Mutational analysis of a nanobody designed against GroES

The target is the co-chaperonin GroES of Mycobacterium tuberculosis: AKVNIKPLEDKILVQANEAETTTASGLVIPDTAKEKPQEGTVVAVGPGRWDEDGEKRIPLDVAEGDTVIYSKYGGTEIKYNGEEYLILSARDVLAVVSK

The starting binder is a nanobody, numbered sequentially along its chain: QVQLAESGGGLVQPGGSLRLSCSASGGIAEIVLMGWYRQAPGKQRELVASIFVRDGDRTNYADSVKGRFTISRDNVEKRVYLEMNNLKPEDTAVYYCNAKAPLGDYWGQGTQVTVSS

Structure prediction before any mutation:
């Protein structure tokens, strides 16, 4: 919430957790899988896409502060104020880790 | 920032026709869809018609206006039209142009449409 970046539509801003074969949640990600899923913390979320009628936002299933497992394949890496972030579509989120 | 300007409102007899126009200027490249809303005295603003400019000009209409109203847009400029035919007294309202972008939406000042004998 302290990052001055507003994701558009269904995009989210994620900061990756440590680059190990296990996630902070204890999930083991097989090392043999290219483009393997990663774990990160959601820093910002977009407002959602407009619905089919154009009247309302379609809410995202993720929120600021969530720990998510995601595919980096579709995301765009950026560096902002010396920190690395990933912008990805909410569709690239595979799971939200229960707190 | 997107600015919207409506025109074409007025007084018309029942059964008559009007054509509303709305032009958008400013940061118009970000617009995803445009539409028309209306608000009668004492009622909430309601969607009349919308057109998704990024989705092959897909259109939507309120049930109360289907078959009587047609929304369209100018291919060259971000301008939308509402052709209103077979107008009824219950169509009397202030009609607002609306444009939606990824981060929010924009509204015109409104144009009065009055259907009265």
């Amino acid at each position: 919430a302290k990052v001055n970046i507003k994701p558009l539509e269904d995009k989210i801003l994620v900061q990756a957790n440590e680059a190990e074969t296990t996630t902070a949640s204890g999930l083991v990600i097989p090392d043999t899988a290219k483009e393997k899923p990663q774990e990160g913390t959601v820093v910002a979320v977009g407002p959602g896409r407009w619905d089919e009628d154009g009247e309302k936002r379609i809410p995202l299933d993720v929120a600021e502060g969530d720990t998510v497992i995601y595919s980096k394949y579709g995301g765009t890496e950026i560096k902002y104020n010396g920190e690395e972030y990933l912008i990805l579509s909410a569709r690239d989120v595979l799971a939200v880790v229960s707190k | 920032q997107v600015q919207l300007a409506e025109s074409g409102g007025g007084l018309v007899q029942p059964g008559g026709s009007l054509r509303l126009s709305c032009s958008a200027s400013g940061g118009i490249a970000e617009i995803v869809l445009m539409g028309w809303y209306r608000q009668a005295p004492g009622k909430q603003r309601e969607l009349v018609a919308s057109i998704f400019v990024r989705d092959g000009d897909r259109t939507n209409y309120a049930d109360s206006v289907k078959g009587r109203f047609t929304i369209s847009r100018d291919n060259v400029e971000k301008r939308v039209y509402l052709e209103m035919n077979n107008l009824k007294p219950e169509d009397t309202a202030v009609y607002y142009c609306n444009a939606k972008a990824p981060l929010g939406d924009y509204w015109g000042q409104g144009t009065q449409v009055t259907v009265s004998s």

All structures and outcomes described here are computed rather than measured, and real binding may differ.

According to the structural model, the first trial, Leu103Ser in CDR3, decreases binding. Binder Leu103 lies against target Leu8 and Pro47, whereas the serine variant has no reliable placement. A small polar side chain probably cannot cover this nonpolar patch. The starting design remains the template, the best design so far, on which each trial is built and against which it is judged.

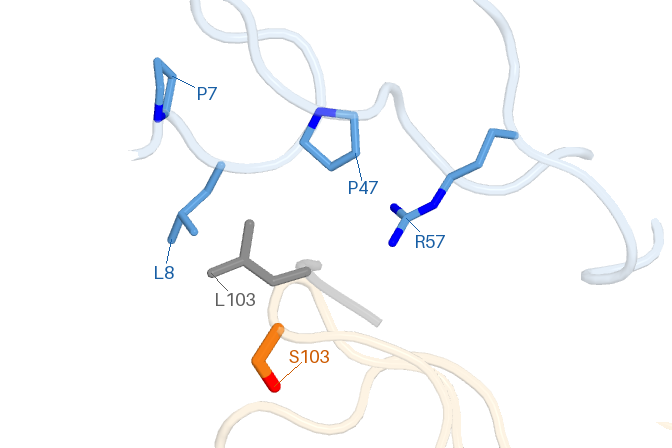
Leu103Ser overlaid on the template's pose near target Leu8 and Pro47, with the old side chain gray, the new one orange and target residues blue. The close-ups each come from a single predicted structure, whose polar contacts are dashed; only those that persist from model to model count as bonds in the text.

Ile28Asp and Leu33Ile in CDR1, with Gly104Ser in CDR3, are predicted to strengthen binding. Binder position 28 makes no stable contact either way, Ile33 rests on target Trp50 and Gly54 as leucine did, and position 104 still only grazes target Trp50 and Arg57. Elsewhere the changes are mixed: binder Lys100, for example, reaches target Glu55 but loses its hydrogen bond to the Gly54 backbone. The contacts do not explain the gain or single out a mutation. All three enter the template.

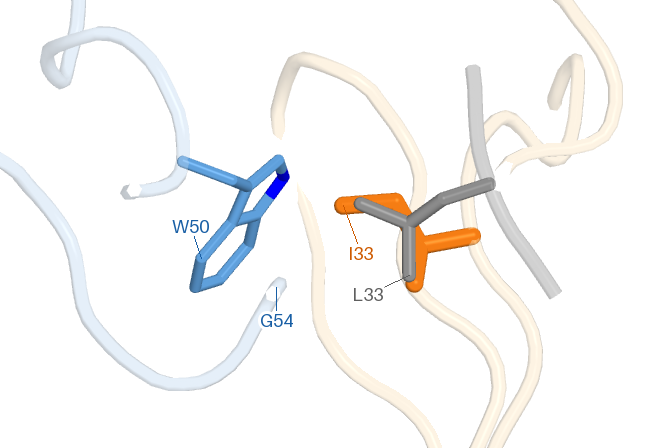
Leu33Ile beside target Trp50 and Gly54.

Phe52Leu in CDR2 with Lys100Gln in CDR3 presumably makes the binder far inferior to the template. Binder Phe52 covers target Asp53 and Gly54, while Lys100 lies along target Trp50, Gly54 and Glu55. The variant cannot be placed with confidence. Losing either a flat ring or a positive charge beside this acidic loop could be responsible.

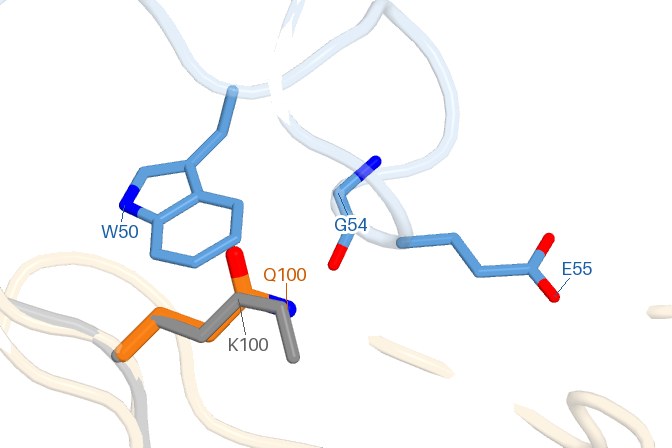
Lys100Gln overlaid on the template's pose near target Trp50, Gly54 and Glu55.

The CDR3 pair Ala101Gln and Leu103Phe is a predicted gain for binding. Binder Phe103 keeps the leucine's contacts with target Lys6, Leu8 and Pro47 and extends to Pro7. Gln101 only brushes target Trp50 and Arg57, without the backbone hydrogen bond that alanine made to Trp50. Broader coverage by the ring is a plausible cause, although the mutations are not separated. Both are carried forward.

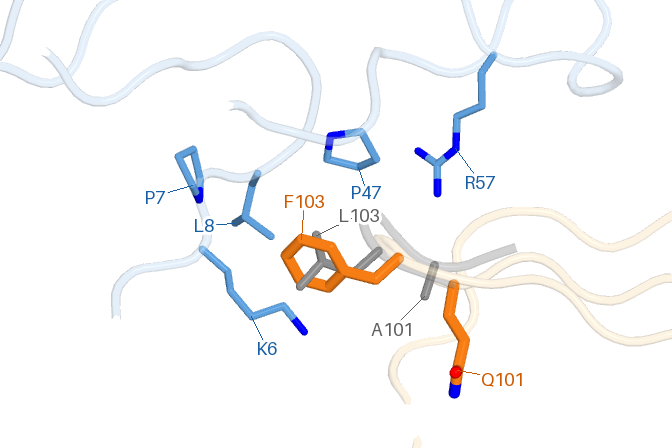
Leu103Phe and Ala101Gln with target Lys6, Pro7, Leu8, Pro47 and Arg57.

In the model, Ile33Tyr sharply decreases binding. The binder's isoleucine sits against target Trp50 and Gly54, and no dependable pose emerges with tyrosine. Since both leucine and isoleucine fit here, the ring is probably too bulky for so close an approach to the loop.

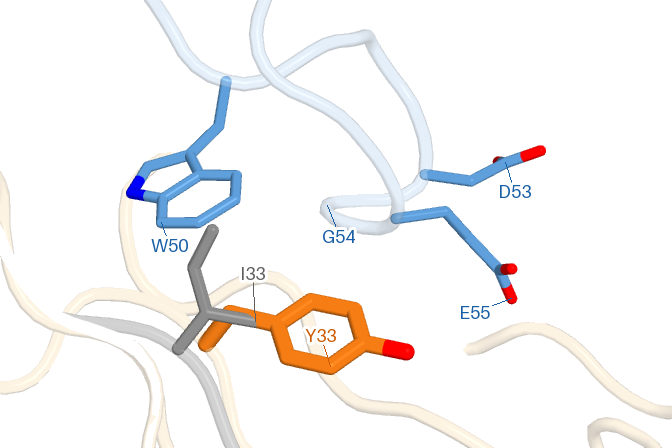
Ile33Tyr near target Trp50, Asp53, Gly54 and Glu55.

The CDR3 mutation Lys100Leu is expected to weaken binding greatly, and it leaves the pose unresolved. Binder Lys100 can lay its long carbon chain against target Trp50 and Gly54 while bringing a positive charge near Glu55. Leucine is shorter, branched and neutral, which suggests that nonpolar surface alone is insufficient here.

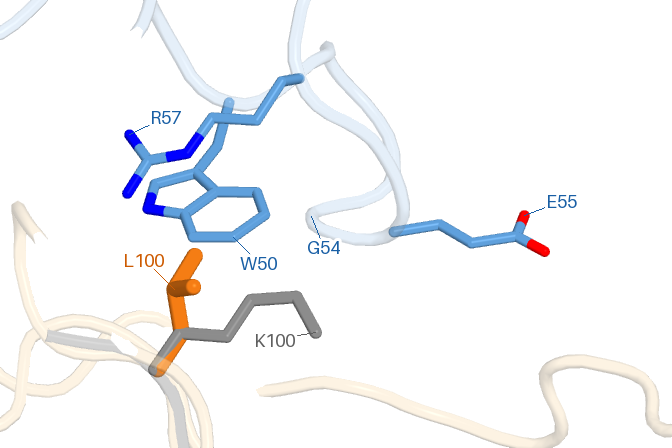
Lys100Leu overlaid on the template's pose near target Trp50, Gly54, Glu55 and Arg57.

Combining Arg58Tyr, Pro102Met and Phe103Trp presumably leaves the binder far below the template. Binder Arg58 in CDR2 hydrogen-bonds to the target Glu52 backbone, the Pro102 backbone bonds to target Arg57, and Phe103 covers the patch around target Leu8. The variant has no trustworthy pose. Loss of the arginine or crowding by tryptophan might contribute, but no single mutation can be blamed.

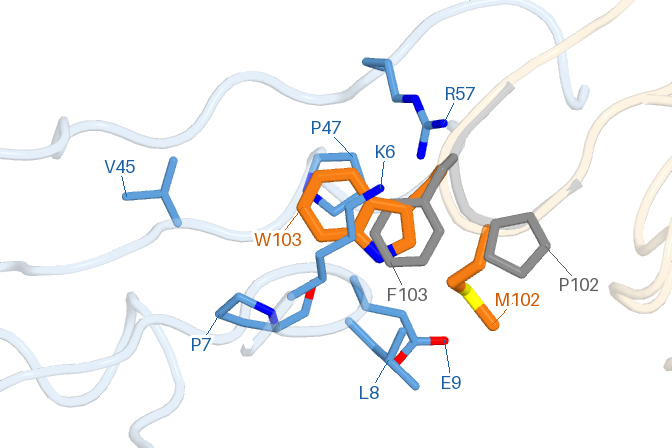
Phe103Trp and Pro102Met near target Leu8, Glu9, Pro47 and Arg57.

Together, Asp28Ile, Arg54Lys and Phe103Leu are approximately binding-neutral in the prediction. Binder positions 28 and 54 have no persistent target contact before or after. Leu103 gives up target Pro7, retains Lys6, Leu8 and Pro47, and adds a backbone hydrogen bond to Arg57, while binder Phe52 regains contact with target Glu52. Leucine thus seems a workable alternative at 103, which cautions against crediting the earlier gain to phenylalanine alone. The template is unchanged.

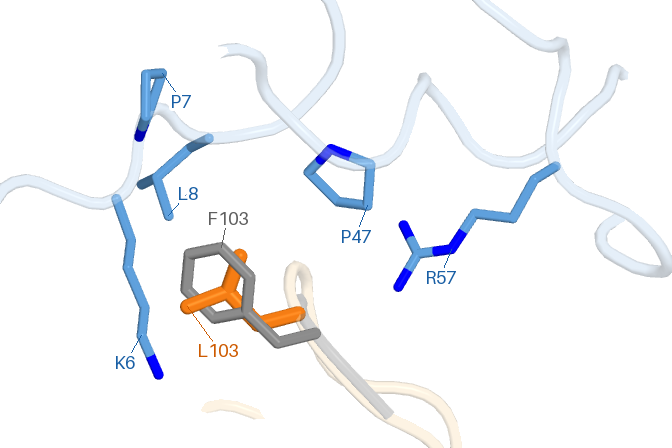
Phe103Leu with target Lys6, Pro7, Leu8, Pro47 and Arg57.

The model indicates that Phe52Glu with Phe103Leu decreases binding considerably. The binder's rings lay on target Asp53 and Gly54 and on the Leu8 patch, respectively, and without them its position is uncertain. Because Leu103 was tolerated in the preceding trial, Glu52 in the binder is the likelier cause: it replaces a ring with a negative charge facing an acidic loop.

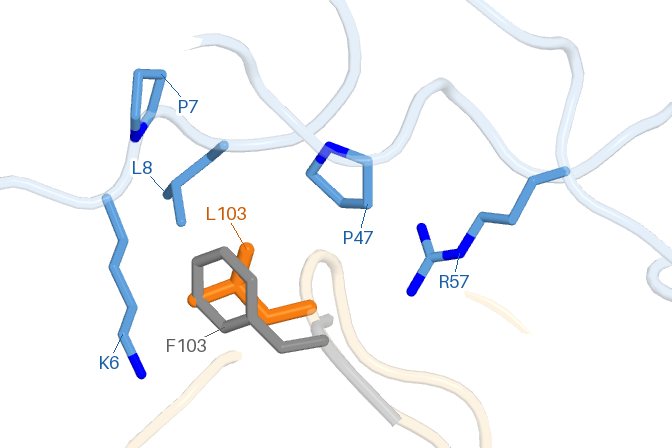
Phe103Leu near target Lys6, Leu8 and Pro47.

Ile33Leu in CDR1 and Pro102Arg in CDR3 together weaken predicted binding. Binder Leu33 still touches target Trp50 and Gly54, and Arg102 keeps the backbone hydrogen bond to target Arg57 while adding contact with Leu8. The binder's Gln101 backbone also bonds to target Arg57. These contacts do not account for the decline, which could stem from either mutation.

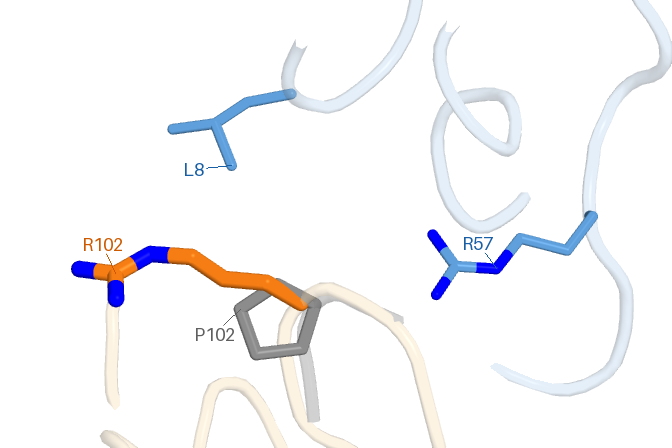
Pro102Arg with target Leu8 and Arg57.

Phe103Lys presumably yields a binder far inferior to the template. The ring's packing against target Lys6, Pro7, Leu8 and Pro47 gives way to an undetermined pose. A charged amine is probably ill suited to this largely nonpolar patch, particularly with the target's positive Lys6 and Arg57 nearby.

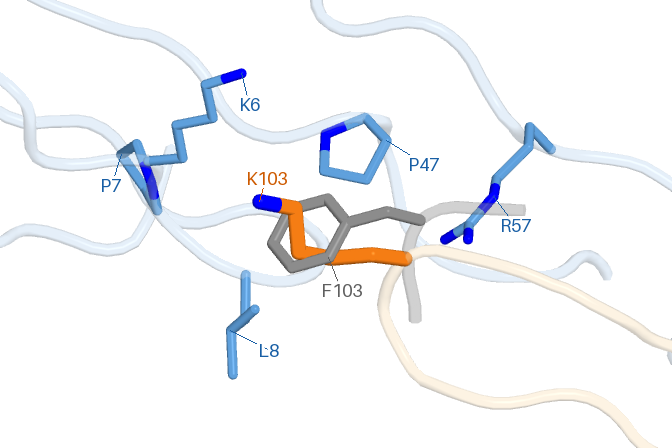
Phe103Lys near target Lys6, Leu8, Pro47 and Arg57.

The CDR3 combination Lys100Asp, Phe103Val and Ser104Gly is a large computed loss for binding, with no credible placement on the target. Aspartate reverses the binder's charge beside target Glu55, and valine offers less surface to target Leu8 and Pro47. Either seems a likelier cause than restoring glycine at binder position 104, which is only marginally in contact.

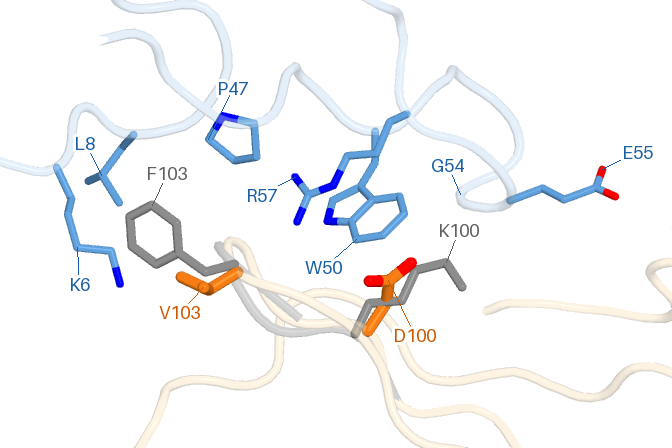
Phe103Val and Lys100Asp overlaid on the template's pose near target Leu8, Pro47, Trp50 and Glu55.

According to the model, Ile33Phe with Lys100Met strongly decreases binding. Both original binder residues meet target Trp50 and Gly54, and the variant finds no convincing pose. Phenylalanine may crowd the site as tyrosine appeared to, while methionine approximates the shape of lysine without its charge. Their effects cannot be separated.

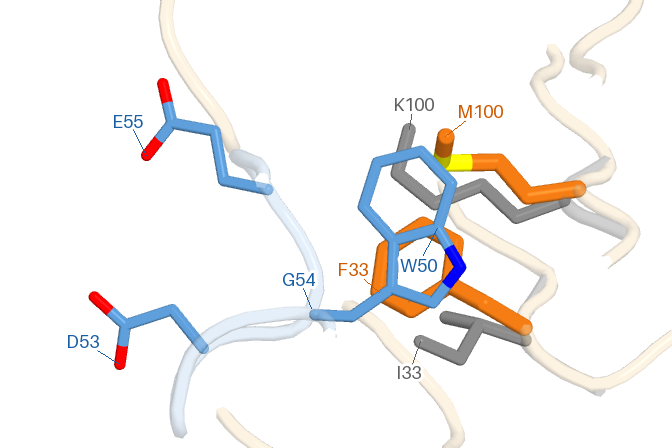
Lys100Met and Ile33Phe overlaid on the template's pose near target Trp50, Gly54 and Glu55.

The CDR3 mutation Phe103Met is predicted to weaken binding. Methionine retains target Leu8 and Pro47 but loses Lys6 and Pro7. A new backbone hydrogen bond to target Arg57 and a salt bridge from binder Arg54 to target Glu9 apparently do not compensate. The flexible chain seems to fill the patch less well than phenylalanine or leucine, both of which reach target Lys6.

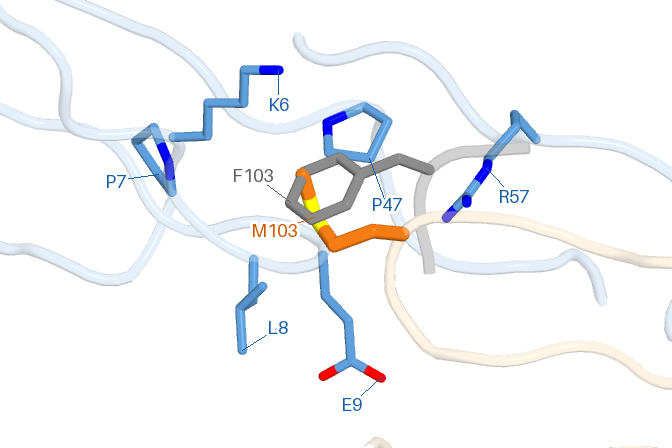
Phe103Met with target Lys6, Pro7, Leu8, Glu9 and Pro47.

With Phe52Arg and Gln101Leu, the binder presumably falls far short of the template. Binder Arg52 trades packing on target Asp53 and Gly54 for contact with Glu52 and hydrogen bonds to the backbone of Trp50, Asp51 and Glu52. The Leu101 backbone bonds to target Trp50 and Arg57. However, binder Arg58 loses its bond to target Glu52, and Phe103 loses target Pro7. The new hydrogen bonds may be a poor exchange for the ring's packing, though Leu101 could also contribute.

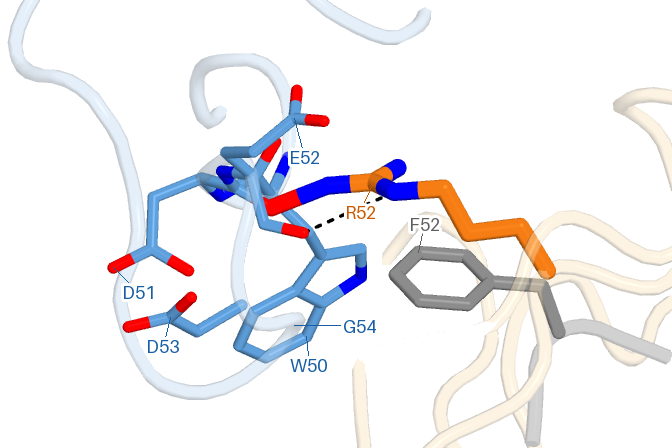
Phe52Arg with the target loop from Trp50 to Gly54.

Phe103Gly is a large predicted loss for binding. The binder retains a pose, but position 103 loses its packing on target Lys6, Pro7, Leu8 and Pro47 and makes only a backbone hydrogen bond to Arg57. Binder Tyr37 and Lys100 gain hydrogen bonds to the target Gly54 backbone, and binder Arg54 pairs with target Glu9. Added polar contacts again seem unable to replace nonpolar coverage.

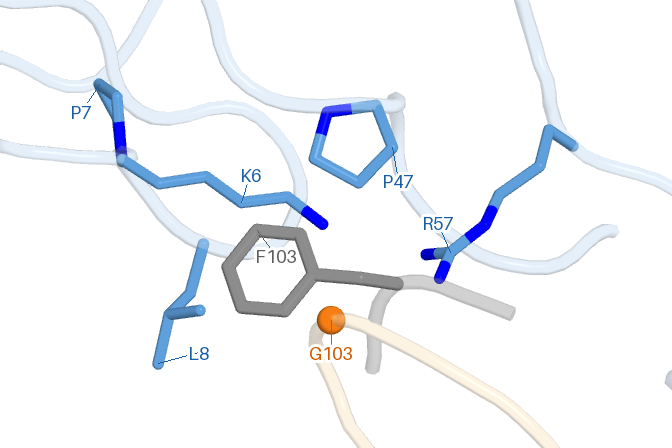
Phe103Gly near target Lys6, Pro7, Leu8, Pro47 and Arg57.

The model suggests that Ser50Glu with Arg58Lys, both in CDR2, greatly decreases binding. Binder Ser50 and Arg58 hydrogen-bond to the backbone of target Asp53 and Glu52, respectively, and the variant's pose is unreliable. Glutamate brings bulk and negative charge to an acidic loop, while lysine keeps arginine's charge but not its hydrogen-bonding geometry. Either could be disruptive.

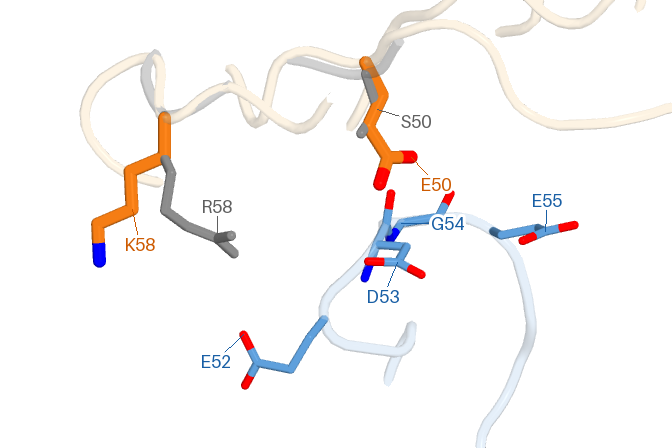
Ser50Glu and Arg58Lys overlaid on the template's pose near target Glu52, Asp53, Gly54 and Glu55.

The CDR2 mutation Phe52Val is expected to weaken binding substantially. The binder's ring lay across target Asp53 and Gly54, and with valine no clear pose is obtained. This isolated change suggests a need for a broad, flat surface, consistent with the losses in trials containing leucine, glutamate or arginine here.

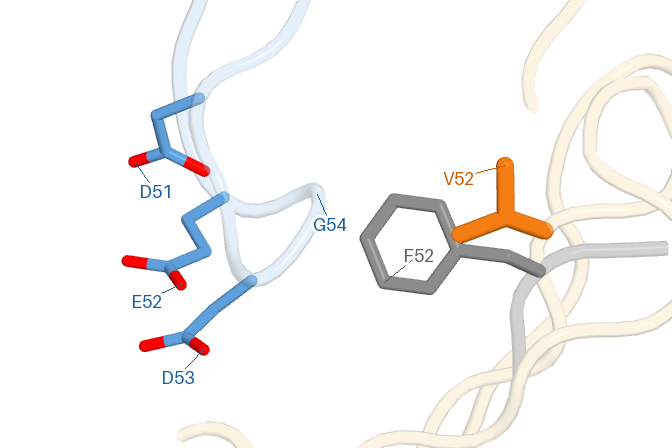
Phe52Val near target Asp51, Glu52, Asp53 and Gly54.

Pro102Tyr in CDR3 presumably makes the binder superior to the template. Tyrosine preserves proline's backbone hydrogen bond to target Arg57 and adds packing against Leu8 and Glu9, while the backbone of binder Phe103 also bonds to target Arg57. The ring probably extends coverage of the Leu8 patch, with a polar tip compatible with its edge. The mutation is retained.

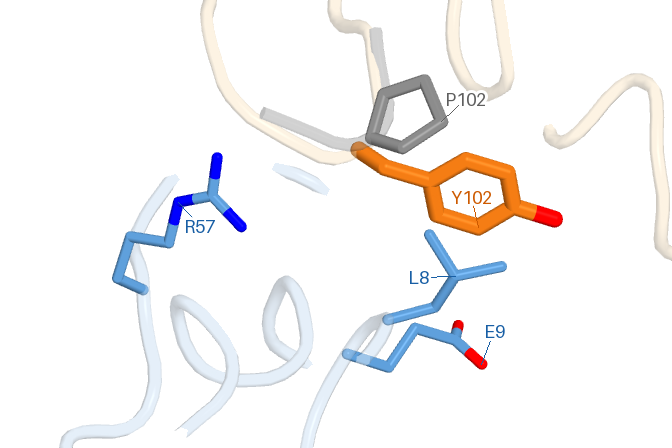
Pro102Tyr with target Leu8, Glu9 and Arg57.

This design is the best overall, carrying Ile28Asp, Leu33Ile, Ala101Gln, Pro102Tyr, Leu103Phe and Gly104Ser. It is predicted to bind far better than the starting nanobody, although its modelled interface is only moderately confident.

Its sequence is: QVQLAESGGGLVQPGGSLRLSCSASGGDAEIVIMGWYRQAPGKQRELVASIFVRDGDRTNYADSVKGRFTISRDNVEKRVYLEMNNLKPEDTAVYYCNAKQYFSDYWGQGTQVTVSS

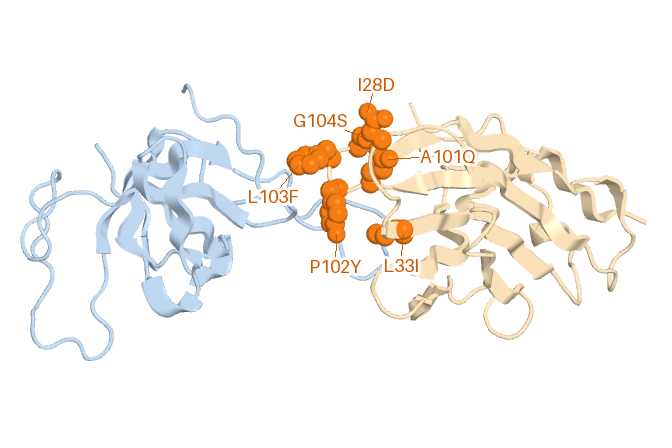
The final complex, with the target pale blue, the binder pale orange and side chains that differ from the start as orange spheres.

The predictions favor a binder that engages two neighboring loop surfaces of GroES. On the patch formed by target Lys6 to Glu9 and Pro47, they favor phenylalanine or leucine at binder position 103 and tyrosine at 102, with backbone hydrogen bonds to target Arg57. On the acidic loop from target Trp50 to Glu55, they favor an aliphatic residue such as isoleucine at binder position 33, phenylalanine at 52 and the long, positive lysine at 100. Binder Ser50 and Arg58 bond to this loop's backbone and appear worth keeping, although they were changed only in combinations. The predictions argue against small or charged residues at 103, aromatic bulk at 33, replacing Phe52 or Lys100, and probably acidic side chains facing the acidic loop. Extra hydrogen bonds do not appear to make up for lost packing.